# Shaping a minibinder for a MarR family regulator

The starting design is a 69-residue minibinder with three helices, set against a MarR family DNA-binding transcriptional regulator from Actinomycetes.

Target: MAEEPTGELGDLLMRVARTQRRRWRESLAPWDLSPHQARALRVVSEHDGVRLSDLAEALHIAPRSATEVADGLQERGLVERTPDPGDRRAVLLRPTDEGRRVRAEVGRARAADNEALLARLSADDRATLTRLLTALLD

Starting design: GYREIALKLFDEFIAIDGPDASPENIAKARKMVEDYIEDREEKRKEGETDEELAEKVAENFPYGAANYI

In silico complex, binder last:
């Protein structure tokens, strides 16, 4: 009996995505970071000075949520608020030295988690899966 | 109204995308959605129906709320 219904593949895709999200969330435990805090730290580090409104847009969350995320990072010494030299009414978020270190550690943990998830697949299978998934995303 | 429609869409999203999510994580996602609902209400354009605005809010769930579930 060789039946592979379209619904079964869709279910598998959803299950893998949920598994990846759960594993990523759990991997942040050593730093006691929420998922949005980890993403925010990356955004702040990549842009070298970002306004809270820009952070909210990058994370797809409300400004109030972005403020709470930034406050949590600041309380941990990972980001700091500095005056925007181009607009004295504005404040920029920037990473601290510890923030840069933690961002790098989290990045390595994400890479290691992705590799662990894919470990059962050969290099050829990974390349094929990448091609097929890319085709579905257009 | 708008808020009720958007929260119903959130419940449906959780049922589909987060069936195994913990109550704690669902609560975190819900808070983020409620903040987003309020923010979009403040920015509501003239002529937008409750359904149109709620659907735009729901389009954001995979980018925001999904990170908790």
């Amino acid at each position: 009996m060789a039946e592979e219904p379209t619904g079964e593949l869709g279910d598998l895709l959803m299950r893998v995505a949920r598994t990846q999200r759960r594993r990523w969330r759990e991997s942040l435990a050593p730093w006691d970071l929420s998922p949005h805090q980890a993403r925010a730290l990356r955004v702040v580090s990549e842009h070298d000075g970002v306004r809270l409104s820009d952070l909210a847009e990058a994370l797809h969350i409300a400004p109030r949520s972005a403020t709470e995320v930034a406050d949590g990072l600041q309380e941990r010494g990972l980001v700091e608020r500095t005056p925007d030299p181009g607009d004295r009414r504005a404040v920029l978020l920037r990473p601290t030295d510890e923030g840069r270190r933690v961002r790098a550690e989290v990045g390595r943990a994400r890479a290691a988690d992705n590799e662990a998830l894919l470990a059962r697949l050969s290099a050829d299978d990974r390349a094929t899966l990448t091609r097929l998934l890319t085709a579905l995303l257009d | 109204g708008y808020r009720e429609i958007a929260l119903k869409l959130f419940d449906e999203f959780i049922a589909i995308d987060g069936p195994d999510a913990s109550p704690e994580n669902i609560a975190k996602a819900r808070k983020m959605v409620e903040d987003y609902i309020e923010d979009r209400e403040e920015k509501r354009k003239e002529g937008e129906t409750d359904e149109e605005l709620a659907e735009k809010v729901a389009e954001n769930f995979p980018y925001g709320a999904a990170n908790y579930i």

The end of binder helix 1 and the following loop meet target R18 and R21. Helix 2 lies along target I61 to E68, while helix 3 and the tail reach target R21, R25, H36, R39 and H60.

Every structure and outcome here is computed, not measured in a laboratory. Each design is compared with the template, the best design so far.

## E38D and K43E

In helix 2, binder E38 forms a salt bridge with target R64, and binder K43 grazes target P63. Once E38D and K43E are introduced, predicted binding stays about the same, and the template stands. Neither new residue holds a steady contact, suggesting that this bridge is dispensable.

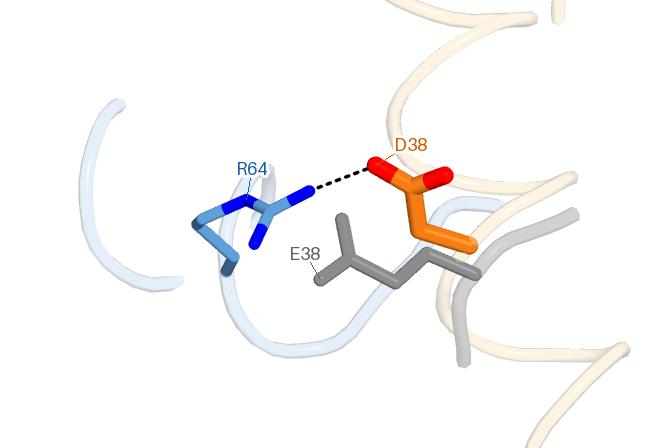
Binder E38D near target R64, with the old side chain gray, the new orange and the target blue. Only one of the repeated predictions is pictured each time, with dashes for its possible hydrogen bonds; the text goes by what most predictions agree on, which may be fewer bonds.

## D35H and Y36F

Binder D35 pairs with target R64 and hydrogen-bonds to target S65, near the like-charged target E68. Binder Y36 rests against target I61 and A62. The prediction for D35H with Y36F is roughly affinity-neutral, so neither is kept. Histidine retains the hydrogen bond and phenylalanine the packing, so the tyrosine hydroxyl may matter little.

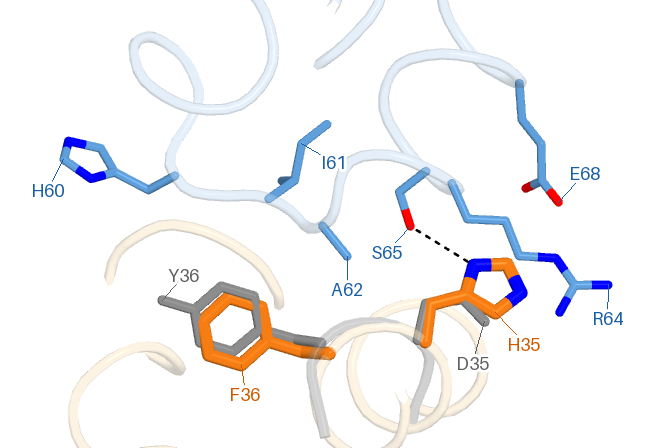
Binder D35H and Y36F with target H60, I61, A62, R64, S65 and E68.

## M32L and Y63H

Binder M32 touches target H36 and I61. Binder Y63, in helix 3, leans on target H60 and bonds through its backbone to target R39. If the binder takes on M32L and Y63H, its engagement is predicted to improve, and both enter the template. The contacts are unchanged and do not explain the gain.

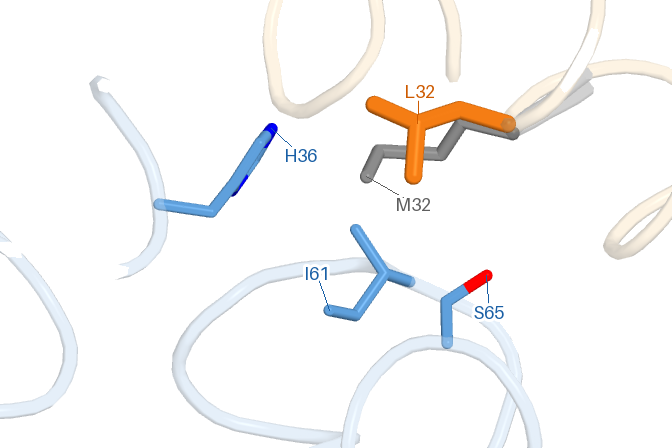
Binder M32L with target H36, I61 and S65.

## Y36Q and D39F

Binder Y36 covers target I61 and A62, and binder D39 meets target A62 and P63. The model says Y36Q with D39F weakens the interface, so both are dropped. Phenylalanine keeps the aspartate's contacts, but glutamine only skims the target, pointing to lost ring packing.

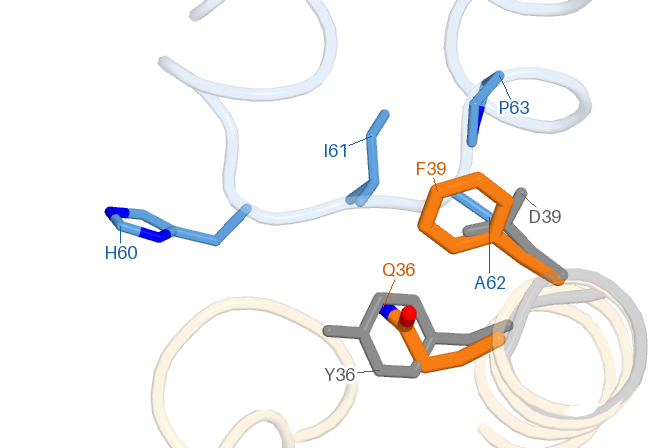
Binder D39F and Y36Q with target H60 to P63.

## D17Y and D39L

Binder D17, in helix 1, brushes target M14, R18 and R21, while binder D39 touches target A62 and P63. Once D17Y and D39L are introduced, predicted binding weakens greatly, and the template stands. Tyrosine settles against target M14 and leucine keeps the old contacts, leaving the loss unexplained.

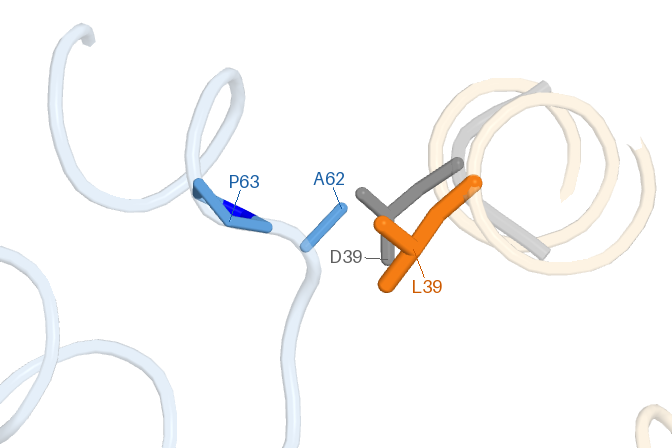
Binder D39L with target A62 and P63.

## Y36N and K43T

Binder Y36 lies on target I61 and A62, with binder K43 just reaching target P63. The prediction for Y36N with K43T is strongly affinity-reducing, and neither is kept. The binder cannot be placed reliably, perhaps because a small polar amide replaces a broad ring.

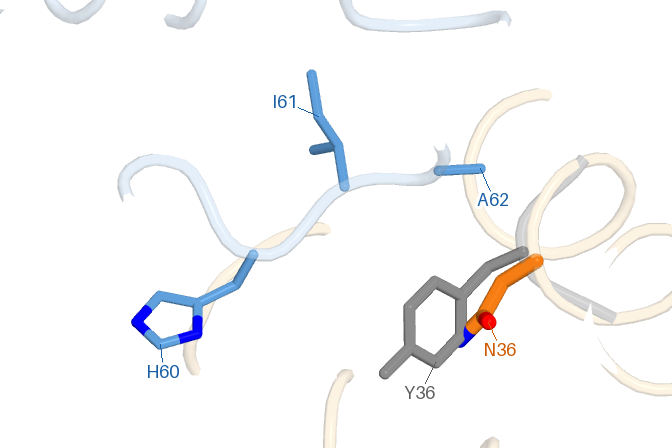
Binder Y36N with target H60, I61 and A62.

## G64Y and N67A

Binder G64 makes a backbone hydrogen bond to target H36, which N67 in the binder's tail also touches. With G64Y and N67A, engagement is expected to be severely impaired, so the template stands. No dependable binding arrangement emerges. Tyrosine may crowd the site, or alanine may remove useful contact.

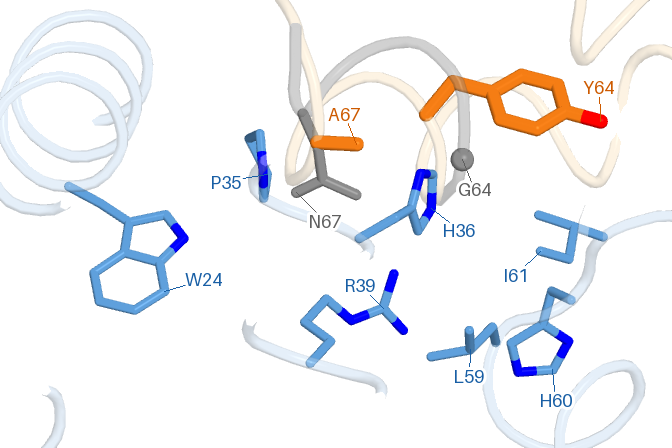
Binder N67A and G64Y amid target residues including P35, H36, R39 and H60.

## G64I and A66D

Binder G64 and A66 bond through their backbones to target H36 and R21 respectively, and the alanine also rests against that arginine. The model says G64I with A66D strengthens the interface, and both are carried forward. Isoleucine keeps the backbone bond, while aspartate hydrogen-bonds to target H36 and forms a salt bridge with target R39. Complementary charge plausibly helps, although neither swap is tested alone and contacts also shift elsewhere.

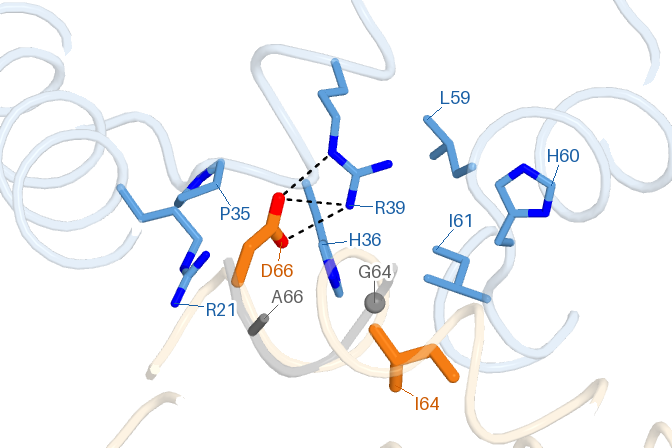
Binder A66D and G64I amid target residues including R21, H36 and R39.

## I16L and N67D

Binder I16 touches target M14 and makes a backbone bond to target R18. Binder N67 nestles against target P35 and H36, hydrogen-bonding to the latter. Once I16L and N67D are introduced, the modelled interaction weakens, and both are dropped. Aspartate bonds to target S34 and H36, but packing against target M14 and P35 disappears, as does binder D66's hydrogen bond. Adjacent acids may compete for the same histidine.

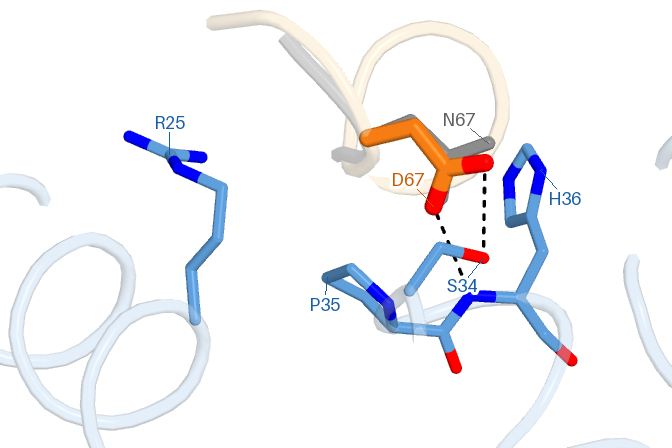
Binder N67D with target R25, S34, P35 and H36.

## Y36I and H63N

Binder Y36 now covers target H60 and I61. Binder H63 also touches target H60, with backbone bonds to target H36 and R39. The prediction for Y36I with H63N is a large loss of affinity, so the template stands. Isoleucine scarcely reaches the target, and asparagine keeps its packing but loses both bonds. The rings may help seat the two helices.

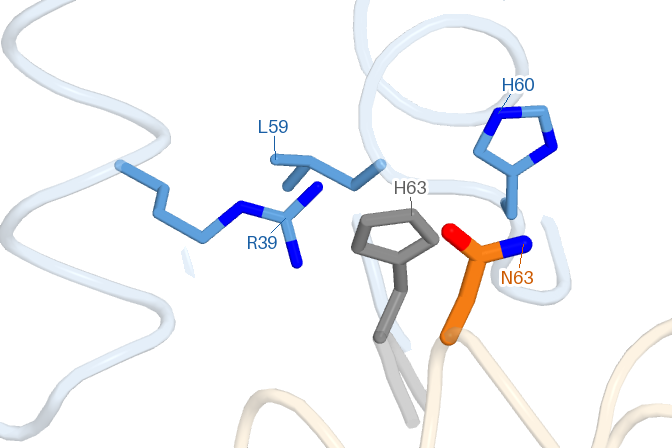
Binder H63N with target R39, L59 and H60.

## I16V, D17N and D35N

Binder I16 contacts target M14 and R18, binder D17 now pairs with target R21, and binder D35 grazes target A62 and R64. If the binder takes on I16V, D17N and D35N, predicted engagement is impaired, so none is kept. Binder N35 hydrogen-bonds to target R64 and S65, but both helix 1 positions loosen, which may outweigh that gain.

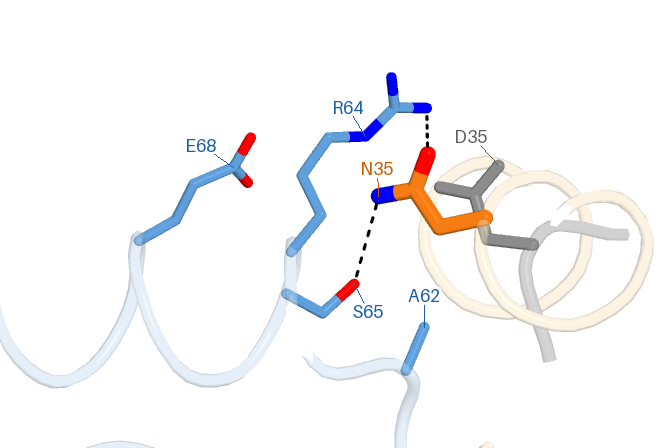
Binder D35N with target A62, R64, S65 and E68.

## D17A, N60A and H63Y

Binder D17 bridges to target R21, binder N60 hydrogen-bonds to target H60, and binder H63 contacts target H36, R39 and H60. The model says D17A, N60A and H63Y together strengthen the interface, making a new template. The alanines make little contact, while the restored tyrosine adds packing against target R39. The backbones of binder P62 and I69 now bond to target R21, possibly compensating for the lost bridge.

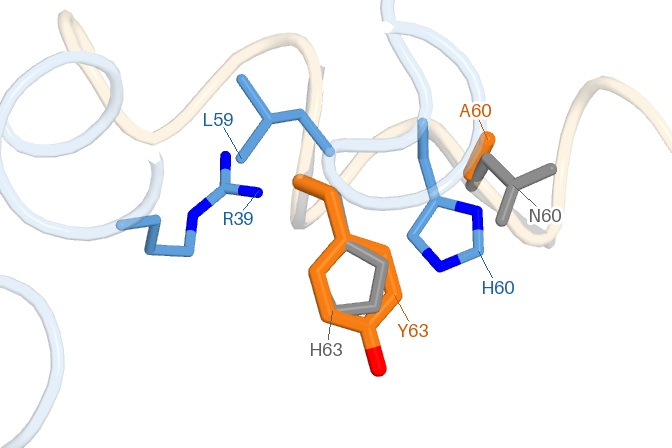
Binder H63Y and N60A with target R39, L59 and H60.

## A17W, Y36V and I69M

Binder A17 brushes target R18, binder Y36 covers target H60 and I61, and binder I69's backbone bonds to target R21 and R25. Once A17W, Y36V and I69M are introduced, predicted binding falls sharply, and all are dropped. Tryptophan gains packing around target M14 and R18, but valine loses target H60 and methionine loses target R25. Salt bridges to target E57 also vanish, so the added packing apparently cannot compensate.

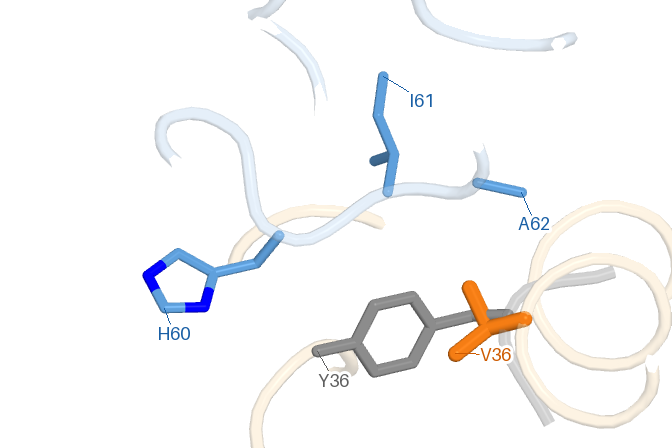
Binder Y36V with target H60, I61 and A62.

## Y36D and Y68G

Binder Y36 sits against target H60 and I61, while binder Y68 only skims target R25. The prediction for Y36D with Y68G is strongly affinity-reducing, so the template stands. The binder's placement becomes uncertain. Aspartate probably suits this packing site poorly, and glycine may loosen the tail.

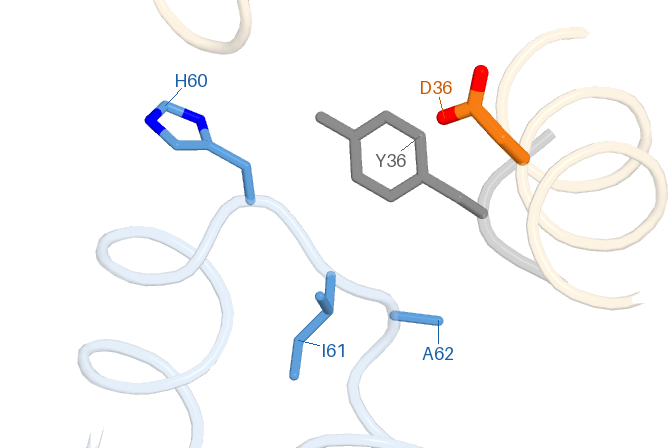
Binder Y36D, overlaid on the template's pose, with target H60, I61 and A62.

## D35N, I64Y and N67D

Binder D35 pairs with target R64, while binder I64 and N67 hydrogen-bond to target H36. With D35N, I64Y and N67D, engagement is expected to suffer greatly, and none is kept. Without a reliable placement the cause is unclear, though both designs with tyrosine at binder position 64 end this way, suggesting excess bulk.

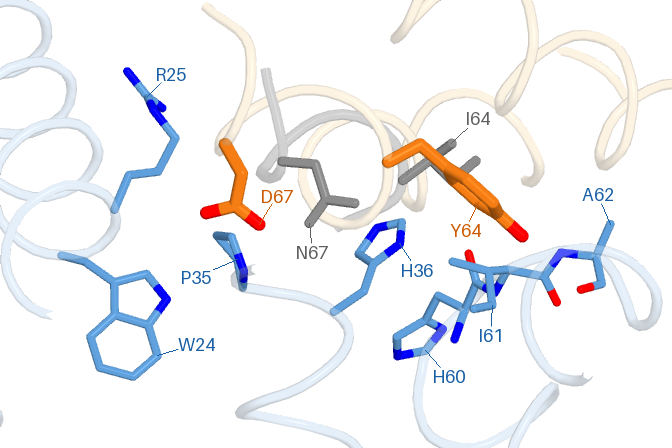
Binder N67D and I64Y, overlaid on the template's pose, near target residues including P35, H36 and H60.

## D35L, T49S and D66Y

Binder D35 bridges to target R64, binder D66 engages target P35, H36 and R39, and binder T49 has no lasting target contact. The model says D35L, T49S and D66Y greatly weaken the interface, so the template stands. Leucine makes only glancing contact, serine remains uninvolved, and tyrosine meets target R21 instead. Losing both salt bridges is a likely cause.

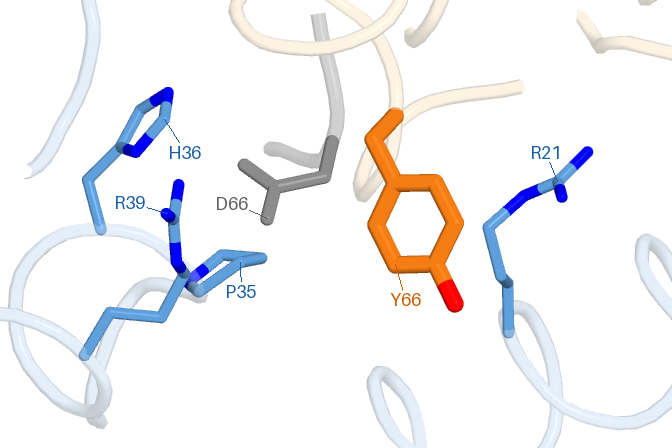
Binder D66Y with target R21, P35, H36 and R39.

## Y36D, R40K and Y63S

Binder Y36 covers target H60 and I61, binder R40 pairs with target E57, and binder Y63 contacts target H36, R39 and H60. Once Y36D, R40K and Y63S are introduced, the computed interaction weakens severely, and all are dropped. Aspartate only grazes target A62, lysine loses the bridge, and serine retains only target H60. Removing both rings probably unseats the helices.

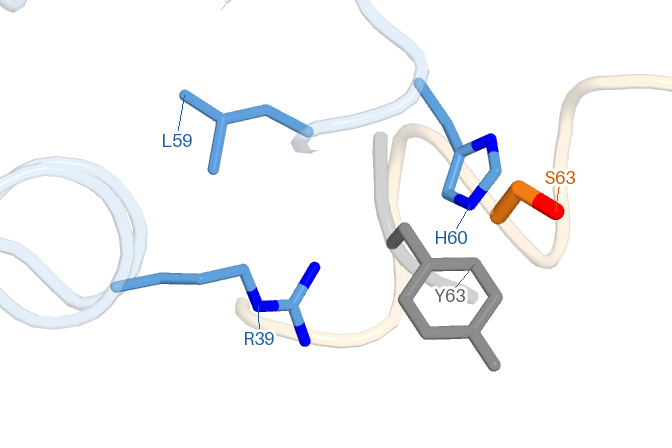
Binder Y63S with target R39, L59 and H60.

## What this target wants from a binder

The best design carries D17A, M32L, N60A, G64I and A66D. It is predicted to bind far better than the start, with a confidently modelled interface.

Final design: GYREIALKLFDEFIAIAGPDASPENIAKARKLVEDYIEDREEKRKEGETDEELAEKVAEAFPYIADNYI

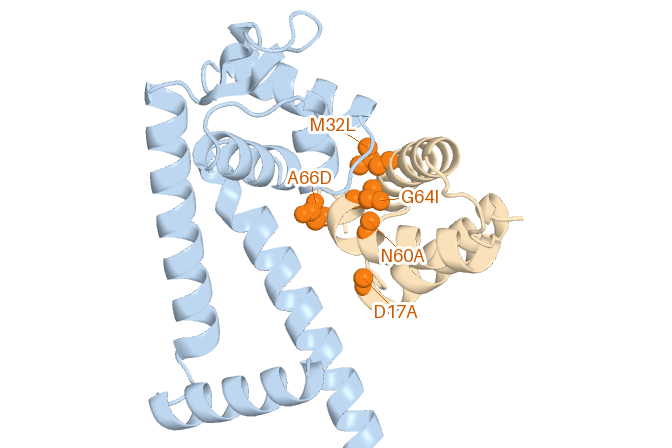
The final complex, with the target pale blue, the binder pale orange and side chains that differ from the start as orange spheres.

Because swaps come in groups, individual preferences are inferences. The predictions favor aromatic rings around target H60: tyrosine or phenylalanine at binder position 36, and tyrosine or histidine at 63. Near target H36 and R39, they favor binder I64, the acidic D66 and the neutral amide N67.

Support comes from binder I16 against target M14, binder D35 opposite target R64, and binder R40 and K43 opposite target E57, although the acid at 35 appears replaceable. The binder's backbone serves target R21 and R25, and alanine suffices at binder positions 17 and 60.

The predictions disfavor binders with a nonaromatic residue at 36, a small polar one at 63, a bulky aromatic at 17, 64 or 66, or a second acid at 67.